# Substitutions in a minibinder against Aeropyrum pernix DNA polymerase sliding clamp 1

Target sequence: MFRYEAKVFKELVDSVSKILDEGLFIITGEGLRLRGMDPARVALVDIEIPSSSFFDFYMAGDVERVELGVNMETLKGVVARAKKGDQLEVRVREDKVLFIVESVVLRRYLLPNLEVIVDVPEDISLEFDATATVIADVVKKTLRDVELVGDIVEFDAGEDYLSIRSVGPERRRVETRLTRESPALIDLEVKEPATSRYDVGYLKRMLGVAKIAESIELSFSTDKPLKMVFKSPDGSRVTYLLAPSTG

Starting binder sequence (71 residues): MSALAALFTAEQLEEILEAFQDGASAEELRALAERLAERNGRRRSRRRYVYENFFYDEDGKLILRVYVPAE

The predicted pose of the binder on its target:
């Protein structure tokens, strides 16, 4: 059994549902974890919610690990009306799970506990040539601008800048550039200049979780995966990896 | 000719982006930007910007620089 802020959980579920059809939450004494790859194996999501981030977190007796498999579209419906201040209580059994959303009205949802198989590497250790920390709202706004012009975005990091530019079949381009003097660029570490392209549609889906974070950590190398890390004030973390686009 | 550089509101940036997406020529885009800049002409040059957008034509020539303010 755990109790969590329903609005934050809704934002996590919304972001995961755009990548995964089914999700497997692993619940231990350390907290809650979900990992998965989309069907095309282009995008990976990794969510960690420490036990300390919950209002209440309890595991019965000598139970050390609980698996909760869910249909993501169904779970999205469960939390769809969650507002700030609402609480979510979750009680997991072997064959079923009870969701209780406590708002002005109390809603109960009894769902099957699905057997979900997750095939992702246990640990992914990547070294990155460029890492930038950027105000989350600015990243959302710049990708919205780029999306209007092209289907592919190119990230380009030099010693003193991060550029985000459109790439499309048309030669017309829009480029956002952040320098070390830009208020939105909190930090920039470049070991080697890097340029890589990514699908805007995937990035747009991933950036839905930016609502829970003040800043985003972006890491990439030339023609290698993009890593995006979102940290919530409550200690929760969402990590995405996105494979590069060939253009 | 050199690119026009100006500070625009988020709504004005959206107008510029829509015209750009709809295929506005470099001259049309500059005319739109000049018209929008005239509507701002009496104003608040001390605003801090948050980011810059650069608009390039099909030949890679810079047409317009847009500064988006914090507000």
């Amino acid at each position: 059994m755990f109790r969590y802020e329903a609005k934050v959980f809704k934002e996590l579920v919304d972001s995961v549902s755009k990548i995964l059809d089914e999700g497997l939450f692993i619940i231990t004494g350390e907290g809650l974890r979900l990992r998965g790859m989309d069907p095309a194996r282009v995008a990976l999501v990794d969510i960690e919610i420490p036990s300390s981030s919950f209002f209440d977190f309890y595991m019965a007796g000598d139970v050390e690990r609980v698996e909760l498999g869910v249909n993501m579209e169904t779970l999205k419906g469960v939390v769809a009306r969650a507002k700030k201040g609402d609480q979510l209580e979750v009680r997991v059994r072997e064959d079923k799970v009870l969701f209780i959303v406590e708002s002005v009205v109390l809603r109960r949802y009894l769902l099957p506990n699905l057997e979900v198989i997750v095939d992702v590497p246990e640990d992914i250790s990547l070294e990155f040539d460029a890492t930038a920390t950027v105000i989350a709202d600015v990243v959302k706004k710049t990708l919205r601008d780029v999306e209007l012009v092209g289907d592919i975005v190119e990230f380009d990091a030099g010693e003193d800048y991060l550029s985000i530019r459109s790439v499309g079949p048309e030669r017309r381009r829009v480029e956002t550039r952040l320098t070390r003097e830009s208020p939105a660029l909190i930090d920039l570490e470049v070991k080697e200049p890097a340029t890589s392209r990514y699908d805007v549609g995937y990035l747009k889906r991933m950036l839905g979780v930016a609502k829970i974070a003040e800043s985003i950590e972006l890491s990439f190398s030339t023609d290698k995966p993009l890593k995006m890390v979102f940290k919530s004030p409550d200690g929760s973390r969402v990590t995405y990896l996105l494979a590069p686009s060939t253009g | 000719m050199s690119a026009l550089a100006a500070l625009f509101t988020a709504e004005q940036l959206e107008e510029i982006l829509e015209a750009f997406q709809d295929g506005a020529s470099a001259e049309e885009l500059r005319a739109l930007a000049e018209r929008l800049a005239e509507r701002n002409g009496r104003r608040r040059s001390r605003r801090r910007y948050v980011y810059e957008n650069f608009f390039y034509d099909e030949d890679g020539k810079l047409i317009l620089r847009v500064y988006v303010p914090a507000e």

The site examined on the clamp comprised a strand (R173 to T179), its flanking loops (E170 to R172 and E181 to A184) and a helical face (V138, K141, R144, D145, L148 and V149). All structures and binding outcomes were computed, and none was tested by experiment.

Each variant was compared with the parent sequence, meaning the best design up to that point. The starting binder could not be placed reliably on the target.

## E11D

Binder E11, in the first helix, had no assignable contacts. With the shorter aspartate, the variant was predicted to bind slightly more weakly. It also lacked a reliable pose, so contacts offered no explanation, although aspartate generally suits helices less well than glutamate.

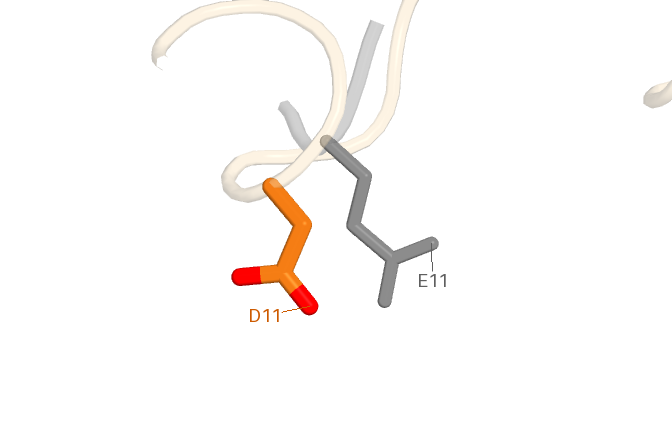
Close-up of E11D, with the old side chain gray and the new one orange; target residues, blue in other close-ups, were too distant to draw. Here and below, any dashes link polar atoms that lie close in one sampled model; the text follows the consensus of the predictions, so the two can differ.

## L17A

Binder L17, also in the first helix and without defined contacts, was trimmed to alanine. Predicted binding was weaker, and the placement stayed uncertain. The lost hydrophobic bulk may have mattered to the fold or to the interface.

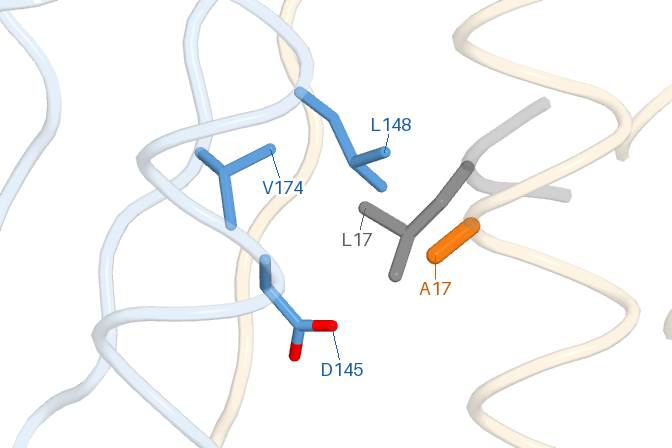
Close-up of L17A with target D145, L148 and V174.

## Y51Q

In the binder's first strand, glutamine replaced Y51, which had no established target partner. This variant was predicted to bind more weakly. No dependable pose emerged to explain the cost of the flexible, polar side chain.

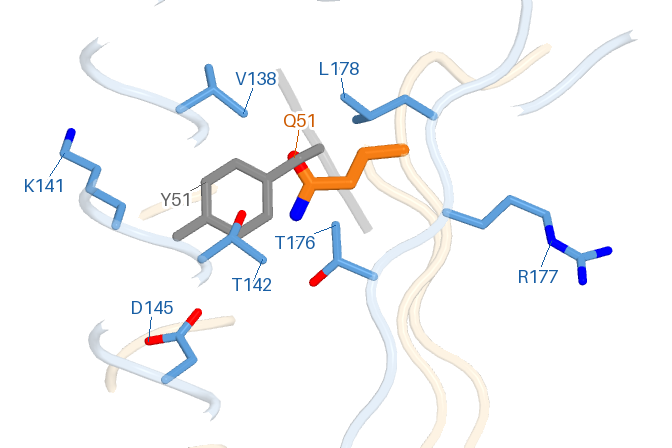
Close-up of Y51Q with target V138, K141, T142, D145 and T176 to L178.

## Y51A/N53V

Binder Y51 and N53, neither with defined contacts, were replaced together by small nonpolar residues on one face of the first strand. The variant was predicted to bind more tightly and became the parent sequence.

The binder now had a defined pose, with A51 lightly touching target T176, R177 and L178, and V53 grazing target V174, E175 and T176. Less bulk at position 51 and a strand-favoring residue at 53 may have helped the two strands pair, but this variant could not separate their contributions.

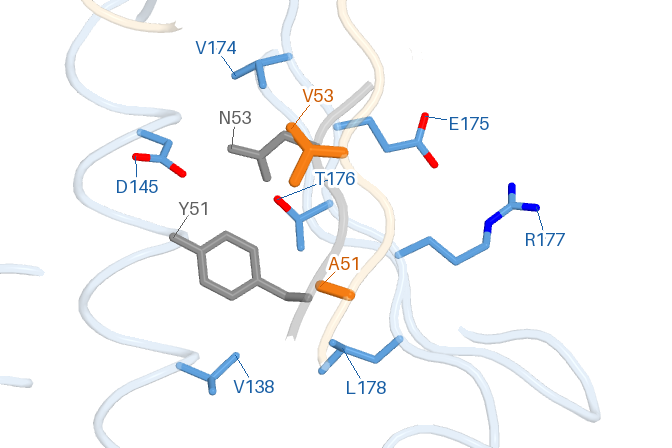
Close-up of Y51A/N53V with target V138, D145 and V174 to L178.

## V50L

Binder V50, in the first strand, made a backbone hydrogen bond to target S182 and rested against A184. Leucine here was predicted to weaken binding, and the pose became uncertain. The compact, β-branched valine probably suited both the strand and the space beside the target loop better.

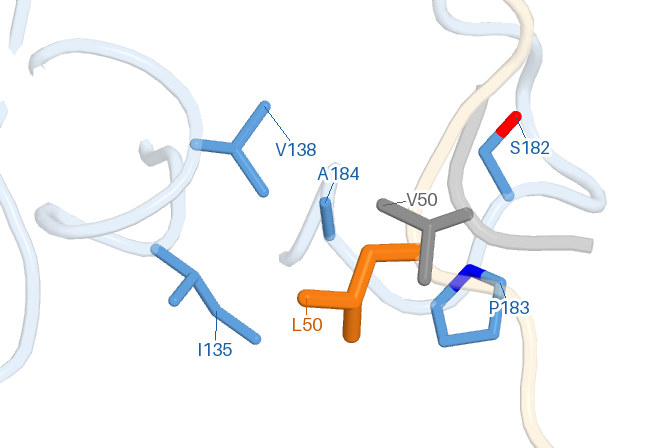
Close-up of V50L with target I135, V138 and S182 to A184.

## F20L/V50L

This variant combined V50L with leucine in place of binder F20, a first-helix residue that lay against target V149, R172 and R173 and made a backbone hydrogen bond to R172. It was predicted to bind far more weakly and had no reliable placement. The loss exceeded that of V50L alone, suggesting that leucine could not reproduce the packing of the aromatic ring.

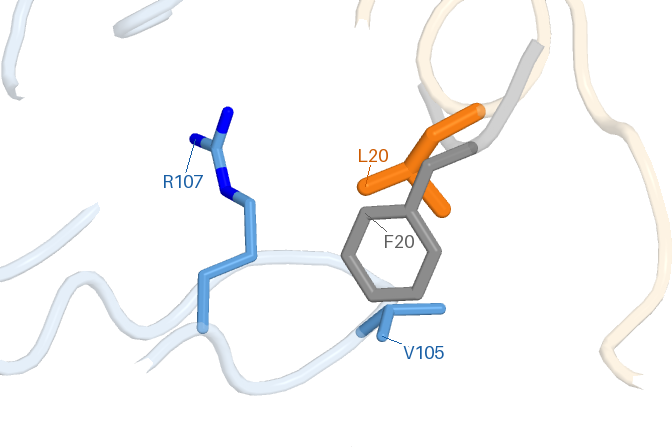
Close-up of F20L with target V105 and R107, the old binder laid onto the new pose.

## L13V

Binder L13, in the first helix, made no persistent contact with the target. The valine variant was predicted to bind slightly more tightly and was carried forward. V13 had no steady partner either, leaving the small gain unexplained by contacts.

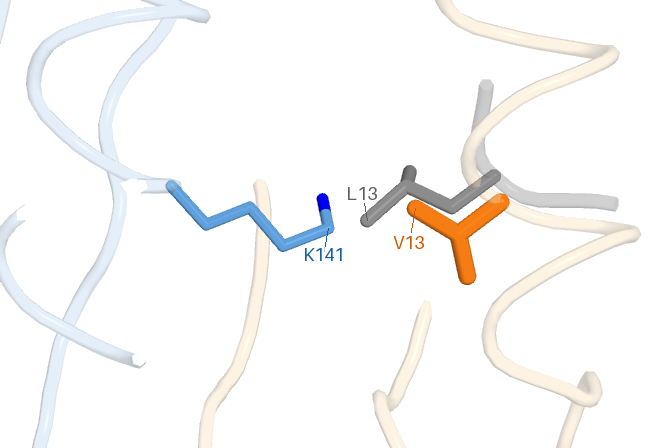
Close-up of L13V with target K141.

## Y56D

Binder Y56, in the first strand, shared a backbone-to-backbone hydrogen bond with target R173 and packed against it. Aspartate made predicted binding far weaker, and the defined pose was lost. Although an acid might seem a good partner for arginine, aspartate offers little packing surface and forms strands poorly, which may have undermined the pairing.

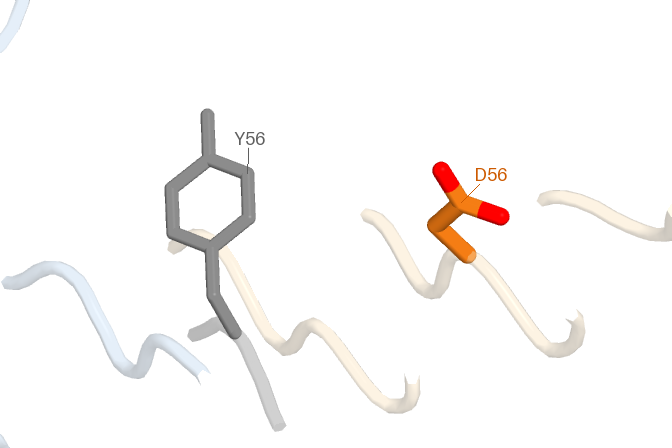
Close-up of Y56D, the old binder laid onto the new pose, with no target residue near enough to draw.

## V53D

Binder V53 made only light contact with target V174, E175 and T176. With aspartate there, the binder was predicted to bind more weakly. It adopted a different pose, in which D53 formed a salt bridge with target R108 and packed against R108 and L110. The new charge pair apparently did not make up for losing the previous arrangement.

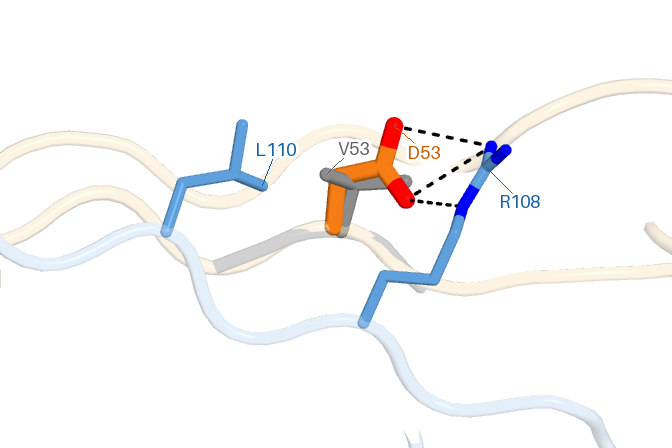
Close-up of V53D with target R108 and L110, the old binder laid onto the new pose.

## Y49L

Binder Y49, in the loop before the first strand, brushed target S182 and P183. The leucine variant was predicted to bind slightly more weakly. L49 kept both light contacts, while elsewhere binder L17 and V50 gained packing against target V174 and V138, respectively, and binder E58 gained a salt bridge with target R172. These additions did not explain the decline.

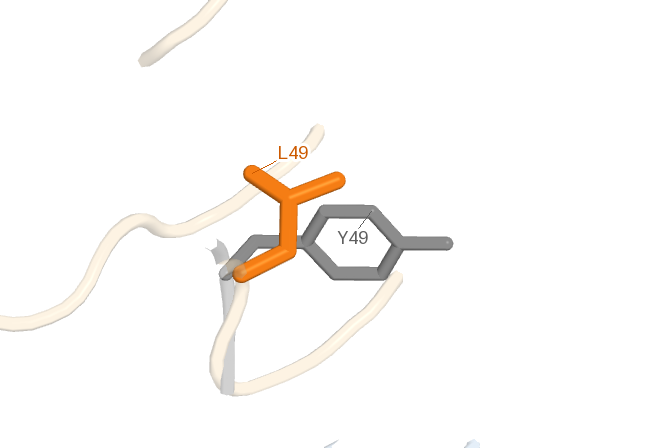
Close-up of Y49L, with no target residue near enough to draw.

## F20E

Glutamate replaced binder F20, which had packed against target V149, R172 and R173. The variant was predicted to bind more weakly and could not be placed with confidence. Together with F20L/V50L, this suggested that a broad aromatic surface served here better than a charge complementary to the arginines.

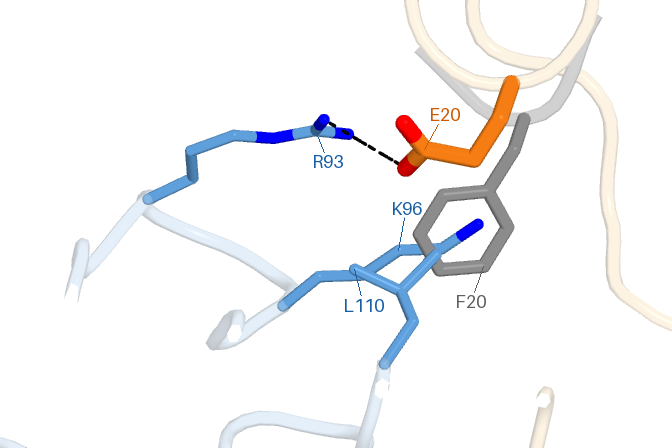
Close-up of F20E with target R93, K96 and L110, the old binder laid onto the new pose.

## Q21V

Binder Q21, in the first helix, lay against target L148. With valine, the variant was predicted to bind more tightly and became the parent sequence. V21 kept that contact, although binder F20 no longer packed against target V149. A nonpolar side chain was plausibly a better match for the target leucine than a polar amide.

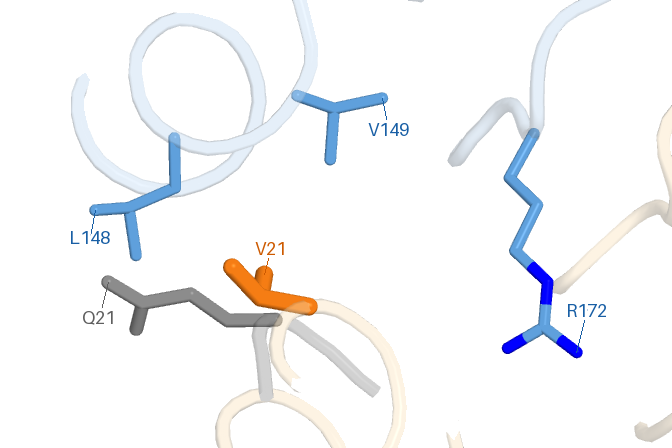
Close-up of Q21V with target L148, V149 and R172.

## V53N

Binder V53, which grazed target V174 to T176, was returned to the original asparagine while A51 was retained. The variant was predicted to bind far more weakly and had no dependable pose. This reversion isolated a contribution from valine despite its sparse contacts. Asparagine and aspartate both favor strands less than valine does, so its role may have been to hold the backbone in shape for pairing.

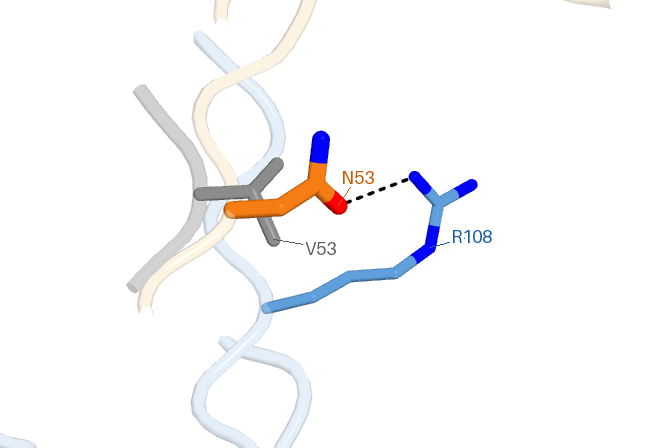
Close-up of V53N with target R108, the old binder laid onto the new pose.

## A51D

Binder A51 lightly touched target T176, R177 and L178. Aspartate led to much weaker predicted binding and an uncertain placement. As glutamine had also fared worse than tyrosine here, a polar side chain may have been costly to shield from water near target L178.

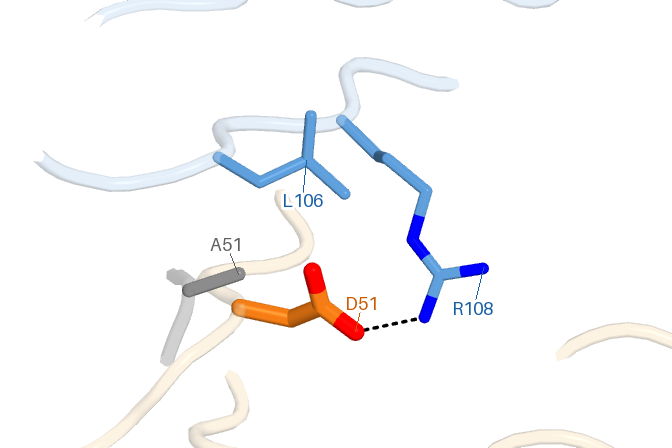
Close-up of A51D with target L106 and R108, the old binder laid onto the new pose.

## Y49V

In this parent sequence, binder Y49 made glancing contacts with target T179, S182 and P183. The valine variant was predicted to bind more tightly and was kept. V49 lightly touched target E181, S182 and P183, and binder R48 gained a hydrogen bond to the backbone of target E181. Since leucine had not helped, valine's short, β-branched shape may have positioned the loop in a way that removing the ring alone did not.

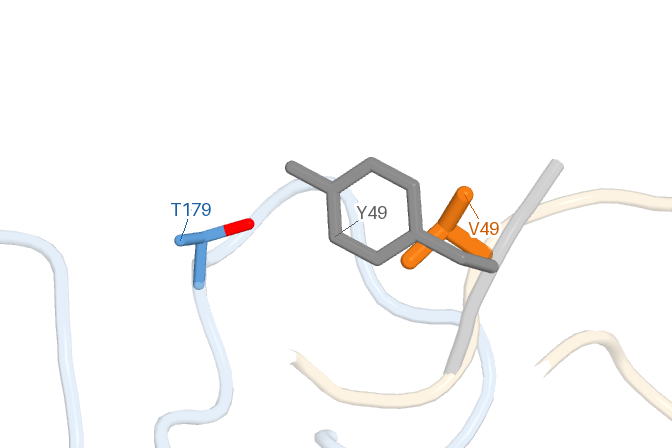
Close-up of Y49V with target T179.

## The L13V/Q21V/Y49V/Y51A/N53V design

The best design carried these five substitutions. It was predicted to bind far more tightly than the starting binder, with moderate confidence in the modelled interface.

Final binder sequence: MSALAALFTAEQVEEILEAFVDGASAEELRALAERLAERNGRRRSRRRVVAEVFFYDEDGKLILRVYVPAE

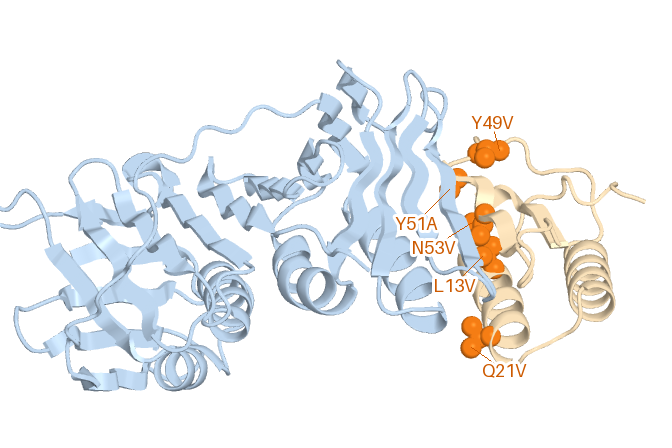
The whole final complex, with the target pale blue, the binder pale orange and side chains that differ from the start as orange spheres.

## What the predictions favored

The predictions favored a binder strand paired with the target strand, through backbone hydrogen bonds from binder E52, F54 and Y56 to target R177, E175 and R173, respectively. Binder F55 packed against target V174. Acidic binder residues E52 and E58 formed salt bridges with target R177 and R172, although binder R65 left a like charge near R177. At one end of the pairing, binder R48 and V50 hydrogen-bonded to the target loop at E181 and S182.

Alongside, the first helix supplied nonpolar packing, with binder L17 and V21 against target L148 and the aromatic F20 against target R172 and R173. Small nonpolar side chains were favored in and just before the binder strand: valine at 49, 50 and 53, and alanine at 51, though Y51A was never tested alone.

The predictions disfavored aspartate at binder positions 51, 53 and 56, glutamine at 51, asparagine at 53, leucine at 50, trimming L17 and removing the ring of F20. Nearby target arginines did not make acidic substitutions beneficial where packing or strand shape appeared to be at stake.